# Side-chain substitutions in a minibinder against the Lactococcus arginine repressor

The surface covered by the starting binder spanned two regions of the Lactococcus arginine repressor. One was a helix near the C-terminus, with nonpolar side chains set among charged ones, and the other was a largely polar patch nearer the N-terminus. All structures and binding outcomes described here were computed, and none was measured.

Target sequence: MKRDKRLEIIKEIVTNNKISTQEELQSLLLERGVEVTQATLSRDIRKLNIIKKRDKGESFYSFLTSGNSKINSDLQLYFYNFVISAKSVGALVVIRTKLGEADVLANALDDERDSRTDILGTIAGADTLLVICASEKAANILTAEIKYILLG

Starting binder, 63 residues: SIVETFASLVKPLIDEPYLEAFEEYLSMALENTDESEYDNKSEAQLKKRAEEYLADFREMMAQ

The predicted pose of the binder on its target:
């Protein structure tokens, strides 16, 4: 099943049913011939901006109608639109980008103002951003964050 | 938290440098999950689900 088709089926199911659990949603998808793991379904729910709402004592999945996760939106947009791949080696993260976009990503990382003690510096080429992290653990965490955004 | 629970259940299967990265992955993957979905699950059921997330994490990181 192609991803786009799966996502449309999830939208239809959530729109037409009150669904309380991911297991229930997985079961309804299986009835439609769609077999997914819970991990894949979690990513689909996040990508579709589906949240669990409470209404009159009931809890069910619904669409978030007033926008998306604003807290991470600018950085997520840059990573999603401009990053081709990310890989860690020791305390380094090597990010491949669309040609000419590594500087934009470097600036976006610098704009994360919370005194990122996990990042020591960045070097941007034409299509490559090298992130120098404080530790191997920091590099692995950053790589997981970037890769998760790319999947999404 | 369910993130801590899942990470603890599969900790022996994860090399130390990747544990915090796996916890970060779980935080992102479970962001929209109501933890009450797991209140009635056995430890074996929770471990099976944590192993599914670990397999997904490993596949993601290998890309």
């Amino acid at each position: 099943m192609k991803r786009d088709k799966r996502l449309e089926i999830i939208k239809e199911i959530v729109t037409n049913n009150k669904i309380s659990t991911q297991e229930e949603l997985q079961s309804l998808l299986l009835e439609r011939g769609v077999e997914v793991t819970q991990a894949t379904l979690s990513r689909d729910i996040r990508k579709l901006n589906i949240i669990k709402k409470r209404d009159k004592g009931e809890s069910f999945y619904s669409f978030l109608t007033s926008g998306n996760s604003k807290i991470n939106s600018d950085l997520q947009l840059y990573f999603y639109n401009f990053v081709i791949s990310a890989k860690s080696v020791g305390a380094l993260v090597v990010i491949r980008t669309k040609l000419g976009e590594a500087d934009v990503l470097a600036n976006a990382l610098d704009d994360e103002r919370d005194s990122r003690t996990d990042i020591l510096g960045t070097i941007a080429g034409a299509d490559t951003l090298l992130v120098i992290c404080a530790s191997e653990k920091a590099a692995n965490i950053l790589t997981a964050e970037i890769k998760y955004i790319l999947l999404g | 938290s369910i993130v801590e629970t899942f990470a603890s259940l599969v900790k022996p299967l994860i090399d130390e440098p990747y544990l915090e990265a796996f916890e970060e992955y779980l935080s992102m993957a479970l962001e929209n999950t109501d933890e009450s979905e797991y209140d009635n699950k056995s430890e074996a059921q929770l471990k099976k689900r944590a192993e599914e997330y670990l397999a997904d994490f490993r596949e993601m990181m290998a890309q």

The binder's helix 2 lay along the target helix from E136 to Y148, while M60 and M61 of its helix 4 covered target residues between T143 and L151. Binder residues including D34, E37 and D56 reached the polar patch, forming salt bridges with target K52 and R43. Each variant was made from, and compared with, the best design so far, called the baseline. Substitutions always refer to the binder.

## 1. P17→N

In this binder, P17→N greatly boosted predicted binding. Like the proline, the asparagine in helix 2 rested against target E136 and made a backbone hydrogen bond to target N140, so local contacts did not explain the gain. Elsewhere, binder N32 and D34 gained hydrogen bonds to the polar patch, while binder E20 lost its salt bridge with target K137. This variant became the baseline.

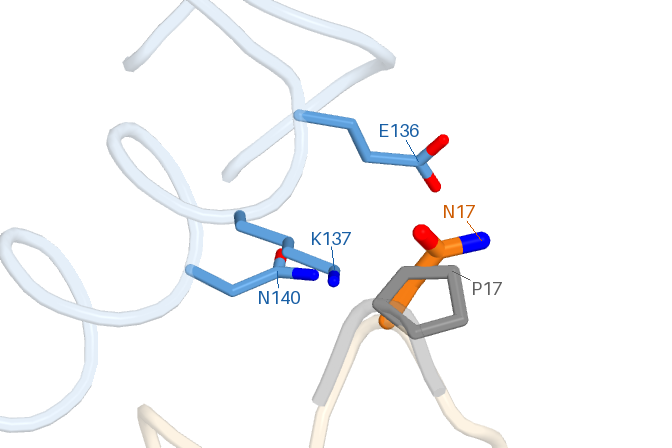
P17→N, with the old side chain in gray, the new one in orange, and target E136, K137 and N140 in blue. Dashes in these pictures mark polar contacts in a single prediction; the description keeps to bonds found in a majority of the models.

## 2. R49→Y and D56→H

Predicted binding with R49→Y and D56→H worsened sharply. In helix 4, R49 had formed a salt bridge with target E23, and D56 another with target R43. The variant could not be placed reliably on the target. Losing both charge pairs was a plausible cause, though their separate effects were unknown.

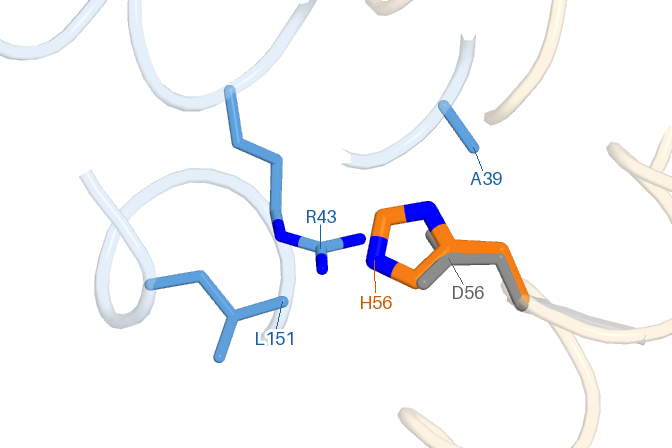
D56→H, overlaid on the baseline pose beside target A39, R43 and L151.

## 3. A21→F and Y53→S

With A21→F and Y53→S, predicted affinity sank far below the baseline. The small A21 in helix 2 had fitted against target N140 and I141, while Y53 in helix 4 had touched target Q38 and A39 and hydrogen-bonded to target S42. No dependable pose emerged. Crowding by phenylalanine, loss of the tyrosine ring, or both could have been responsible.

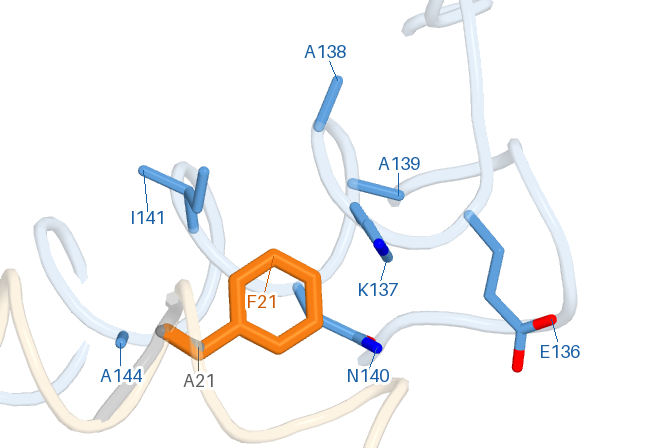
A21→F, superimposed on the baseline pose near target N140, I141 and A144.

## 4. D34→S and E52→L

The computed verdict on D34→S with E52→L was strongly detrimental. The binder's loop residue D34 had made a salt bridge with target K52 and a hydrogen bond to target S59, whereas E52 in helix 4 only grazed target T37, Q38 and A39. Serine could not supply the charge pair, which may have mattered, but the variant's placement was too uncertain to tell.

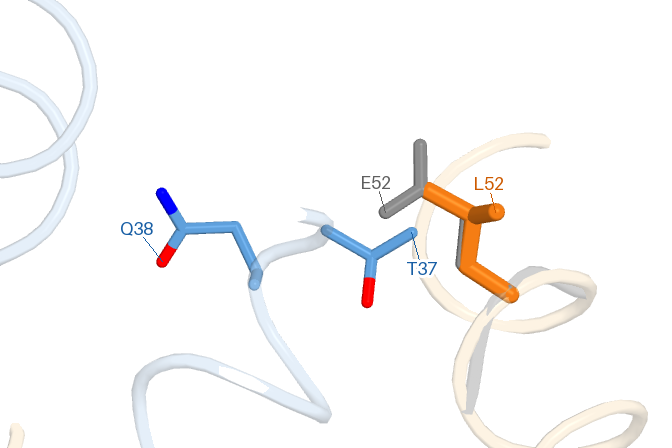
E52→L, laid onto the baseline pose beside target T37 and Q38.

## 5. M61→W

The M61→W variant lost a great deal of predicted affinity. At the end of helix 4, methionine had lain against target T143 and A144. Tryptophan kept those contacts and also reached target N140 and K147, but in helix 2, E16 lost its salt bridge with target K137 and A21 left target I141. The bulky ring may have made room for itself at the expense of the neighboring helix.

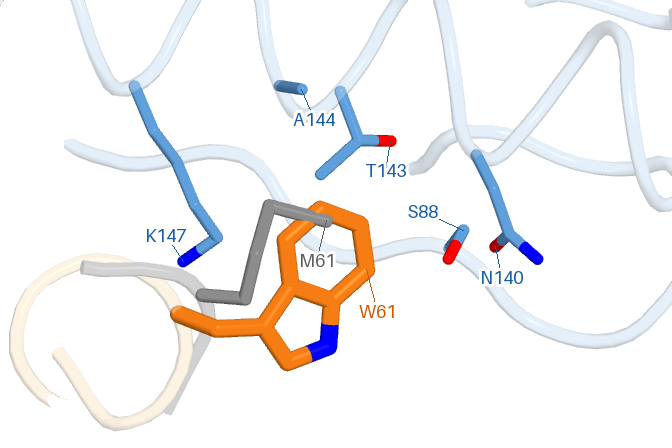
M61→W with target N140, T143, A144 and K147.

## 6. A29→L and Q63→F

In this binder, A29→L with Q63→F greatly reduced modelled binding. A29 in helix 2 had touched target Y148 and made a backbone hydrogen bond to target S42. Leucine lacked that bond and pressed against target S42, R43 and Y148. At the binder's C-terminus, F63 exchanged a backbone hydrogen bond to target K147 for contact with target L151. Binder N32 also lost its hydrogen bonds, and the added nonpolar contact apparently failed to compensate.

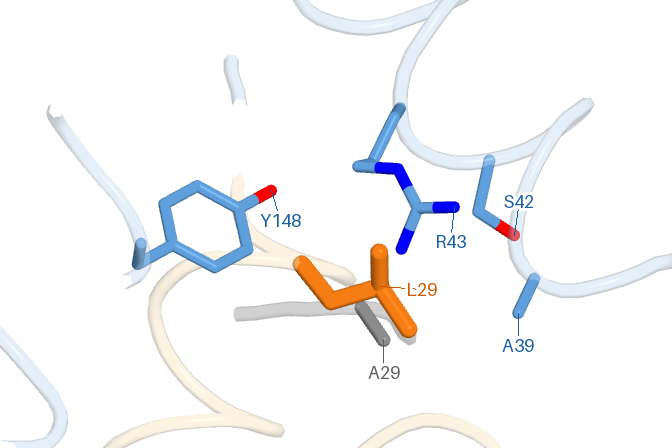
A29→L with target A39, S42, R43 and Y148.

## 7. E20→W and E37→H

Binding with E20→W and E37→H was predicted to worsen severely. E20 in helix 2 had leaned on target I141. E37 in helix 3 had touched target T21, hydrogen-bonded to the backbone of target Q22 and paired with target K52. A mostly neutral histidine would replace that carboxylate poorly, but without a reliable pose the bulk of tryptophan remained another possible cause.

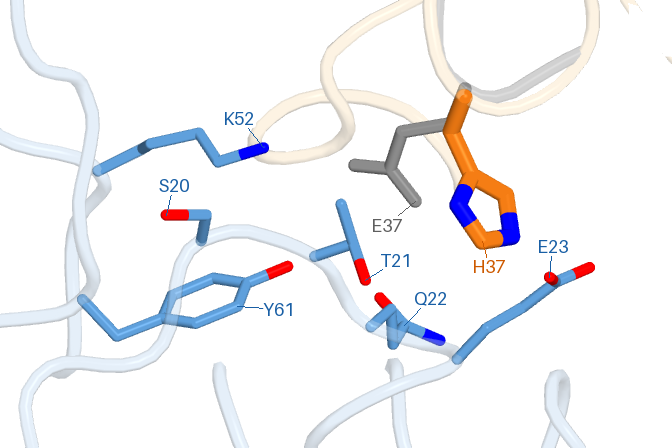
E37→H, overlaid on the baseline pose near target T21, Q22 and K52.

## 8. N32→F

The N32→F variant's predicted affinity fell below the baseline. This loop asparagine had made hydrogen bonds involving backbone atoms with target K52 and Y61. Phenylalanine instead lay against target I51, and nearby binder D34 lost its links to target K52 and S59. In this pose, the loop seemed better served by a small polar side chain than by an aromatic ring.

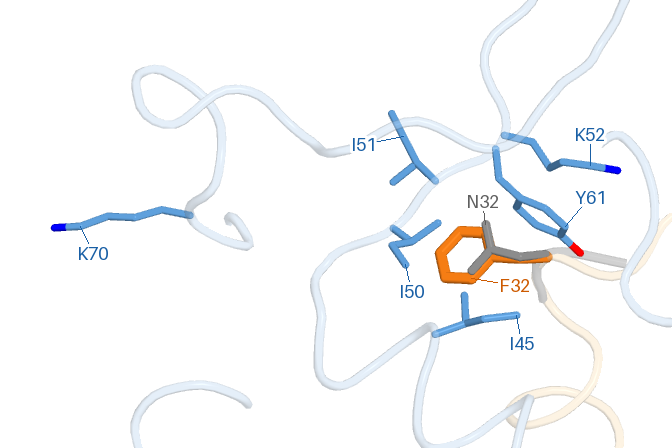
N32→F with target I50, I51, K52 and Y61.

## 9. D56→A and Q63→V

For D56→A with Q63→V, the prediction was strongly unfavorable, and the binder's position was unresolved. Alanine removed the helix 4 carboxylate that had paired with target R43. The terminal Q63 had bonded to target K147 through backbone, which valine could in principle also do. Both variants lacking D56 fared badly, suggesting a role for its salt bridge, although each carried a second substitution.

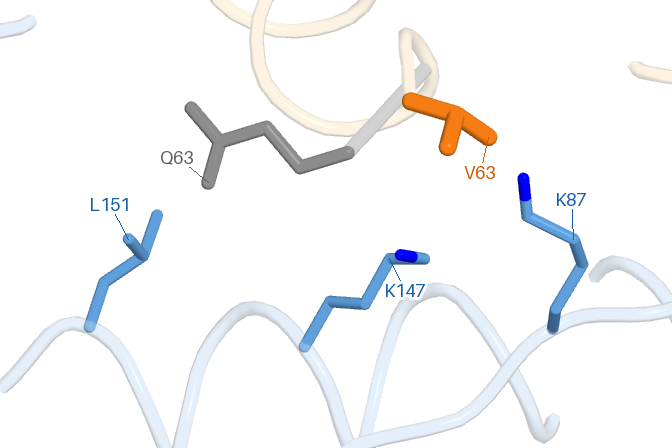
Q63→V, superimposed on the baseline pose beside target K87, K147 and L151.

## 10. E37→H and M60→I

The variant carrying E37→H and M60→I lost much of its computed affinity and had no trustworthy pose. Histidine again removed the charge facing target K52. In helix 4, M60 had nestled among target A144, K147, Y148 and L151, where a shorter, β-branched isoleucine might fit less well than flexible methionine. Neither effect was isolated.

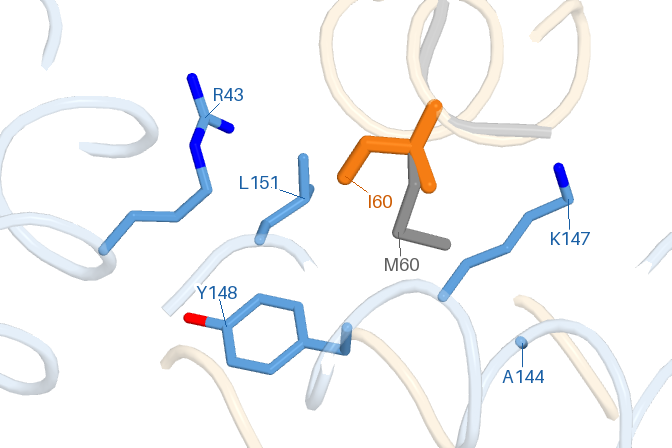
M60→I, laid onto the baseline pose among target A144, K147, Y148 and L151.

## 11. Y18→E and Y53→F

In this binder, Y18→E with Y53→F did not appreciably alter predicted binding. Y18 in helix 2 had touched target N140, and Y53 in helix 4 had met target Q38, A39 and S42. Neither replacement kept a steady contact. The binder shifted, losing the salt bridge from its E31 to target R46 while its S27 and M28 reached target N68 and S69. The gains may have offset the losses, and the baseline was retained.

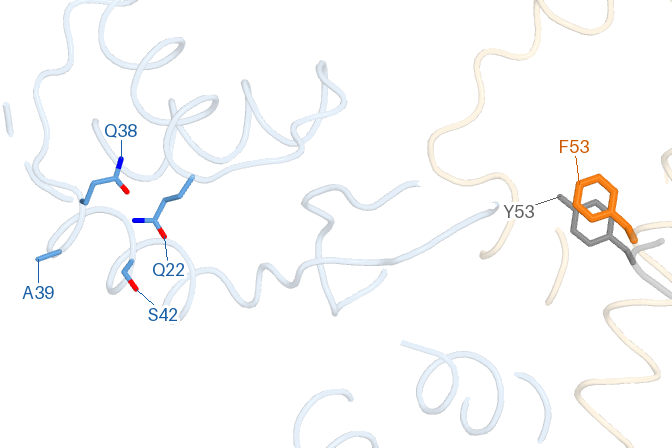
Y53→F with target Q22, Q38, A39 and S42.

## 12. A29→L

Modelled binding with A29→L alone worsened greatly, so this substitution was damaging even without Q63→F. Leucine kept alanine's contact with target Y148 and pressed on target A39, S42 and R43. However, the hydrogen bonds to target S42 from binder Y53 and from the backbone at position 29 both disappeared. The larger side chain probably disturbed a close fit that alanine had allowed.

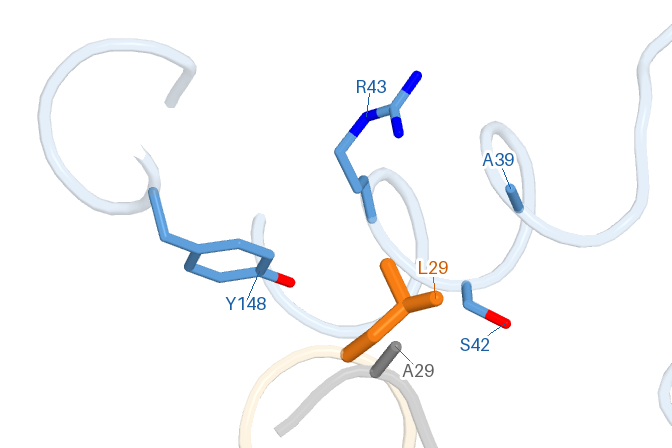
A29→L beside target A39, S42, R43 and Y148.

## 13. N17→I and E24→D

With N17→I and E24→D, both in helix 2, expected affinity dropped far below the baseline, and no convincing pose was found. Isoleucine put a branched, nonpolar group where asparagine had met target E136 and N140. E24 had touched target I141 close to the like charge of target E145, and aspartate kept that charge on a shorter side chain less suited to a helix. Either change could have contributed.

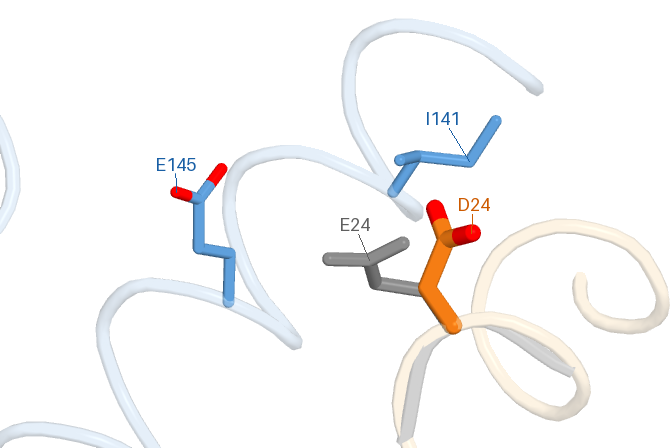
E24→D, overlaid on the baseline pose beside target I141 and E145.

## 14. E16→I

The computed verdict on E16→I was detrimental. The glutamate, early in helix 2, had formed a salt bridge with target K137, which isoleucine scarcely reached. Farther away, binder N32 lost its hydrogen bonds and binder D34 its salt bridge with target K52. The charge pair may have helped hold the binder in register.

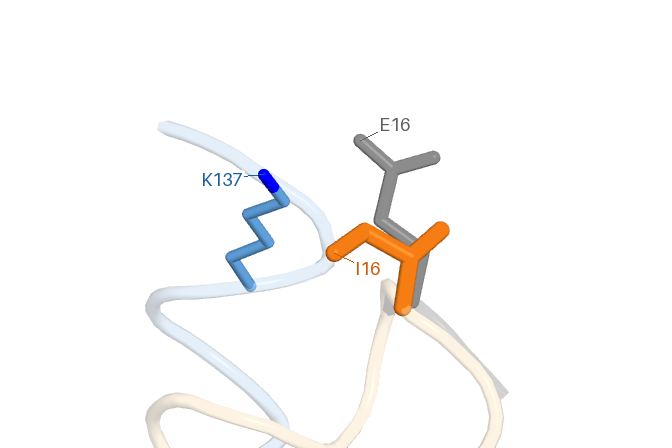
E16→I with target K137.

## 15. E24→H and E52→S

The variant carrying E24→H and E52→S gained predicted affinity. Where glutamate in helix 2 had faced a like charge, histidine hydrogen-bonded to target E145 and lay against target K70 and I141. S52 in helix 4 made no lasting contact, and its predecessor had made little.

The binder also shifted. Its S27 and M28 engaged target N68, while its A29, E31 and N32 gave up bonds to target S42, R46 and K52, respectively. Relief of charge repulsion was a reasonable explanation for the gain, though a contribution from S52 could not be excluded. Both substitutions were carried into the new baseline.

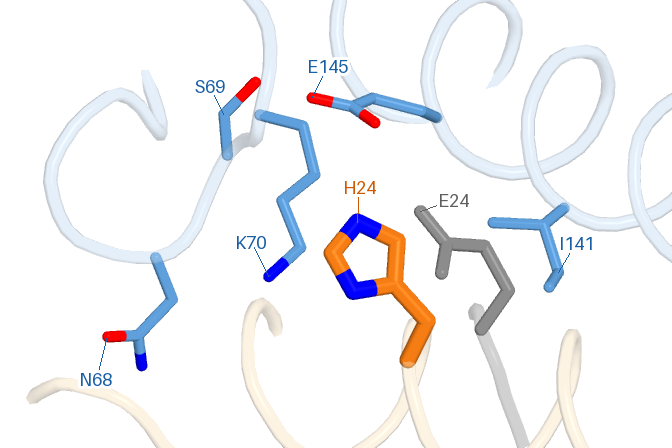
E24→H with target N68, S69, K70, I141 and E145.

## 16. E16→D and M61→R

In this binder, E16→D with M61→R sharply reduced predicted binding and left the pose uncertain. Aspartate retained the charge that had paired with target K137 but had less reach. Arginine brought a long, charged side chain to the spot where methionine had covered target T143 and A144. A strained salt bridge and a poorly accommodated charge were both plausible causes.

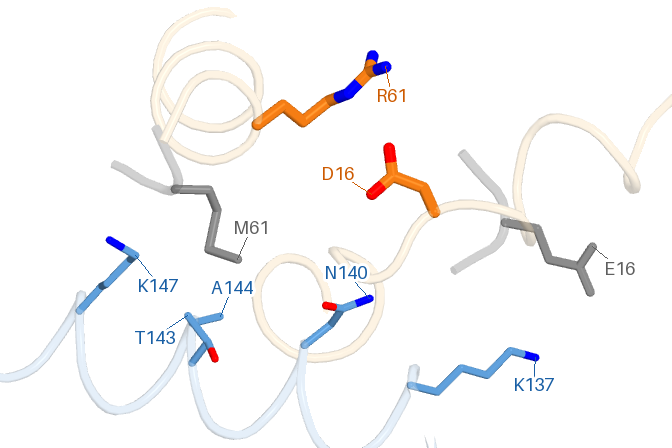
M61→R and E16→D, superimposed on the baseline pose near target K137, T143 and A144.

## 17. M28→A and E31→P

Computed binding with M28→A and E31→P worsened. M28 in helix 2 had spanned target N68, S69, E145 and Y148, of which alanine kept only the last. The loop residue E31 had hydrogen-bonded to the backbone of target G67, whereas proline merely brushed target R46. The pose moved and binder S27 lost its bond to target N68, suggesting that the pair had loosened contact with this target loop.

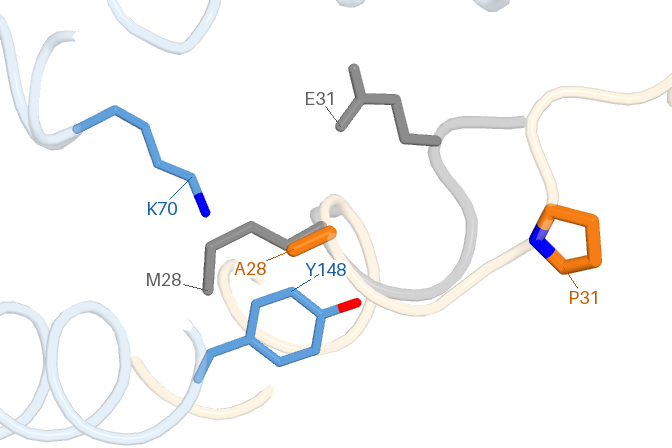
M28→A and E31→P near target K70 and Y148, with the baseline binder laid onto the variant's pose.

## 18. E20→K and A21→T

With E20→K and A21→T, predicted affinity sank far below the baseline, and the complex could not be modelled reliably. Both helix 2 residues had touched target I141. Lysine reversed a charge near target K137, while threonine added a branch where alanine had fitted against target N140. As with A21→F, crowding was possible, but neither variant changed position 21 alone.

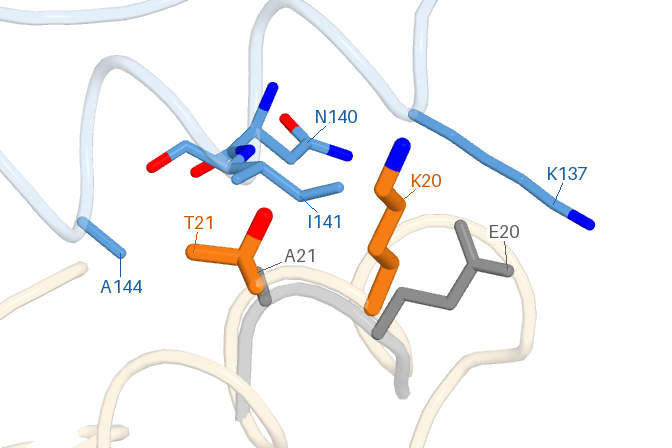
A21→T and E20→K, overlaid on the baseline pose near target K137, N140, I141 and A144.

## 19. H24→V

The H24→V substitution was predicted to be inconsequential. Valine still touched target E145 but gave up histidine's hydrogen bond to it, along with the contacts to target K70 and I141. Those interactions therefore seemed dispensable, and what the two residues shared, the absence of a negative charge, probably mattered more. The baseline kept H24.

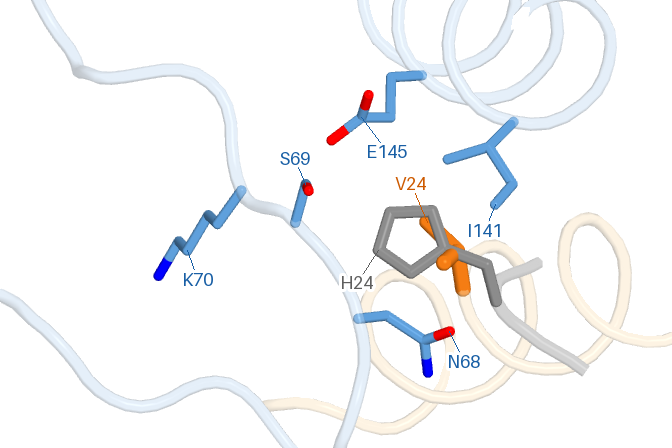
H24→V with target K70, I141 and E145.

## What the predictions favored

The best design carried P17→N, E24→H and E52→S. It ranked far above the start in predicted binding, and its interface was modelled with confidence.

Final binder: SIVETFASLVKPLIDENYLEAFEHYLSMALENTDESEYDNKSEAQLKKRAESYLADFREMMAQ

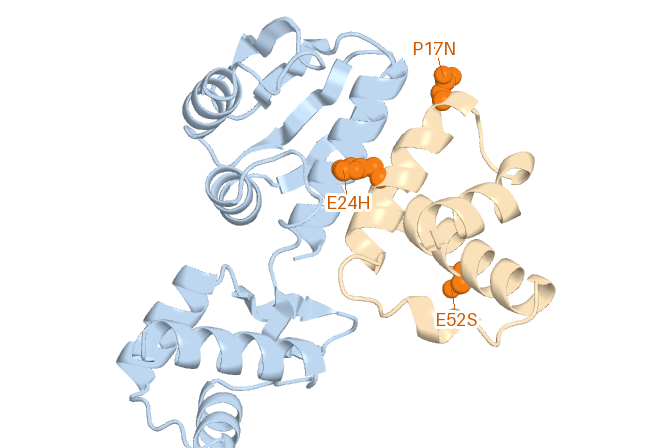
The whole final complex, with the target in pale blue, the binder in pale orange, and the side chains that differ from the start as orange spheres.

The predictions favored a binder that covered the target helix from E136 to L151 and reached the target loop from G67 to K70. Binder helix 2 carried most of this interface. It was best served by an acidic E16 opposite target K137, asparagine rather than proline at position 17, and apparently a small A21 against target N140 and I141. At binder position 24, beside target E145, histidine and valine did about equally well, suggesting that an acid there was best avoided.

Binder Y25, M28 and M60 gathered around target Y148, and binder M61 covered target T143 and A144, an arrangement that appeared to suit flexible, nonpolar methionines. Binder S27, M28 and E31 held the target loop through packing and backbone hydrogen bonds.

In the earlier pose, the predictions disfavored added bulk at binder positions 29, 32 and 61, even when it created new contacts. Variants lacking the charges of binder D34, E37, R49 or D56 also fared badly, although each had two substitutions and none of those residues remained in the final interface. Overall, the predictions favored compatible charges and closely fitting side chains over larger hydrophobic ones.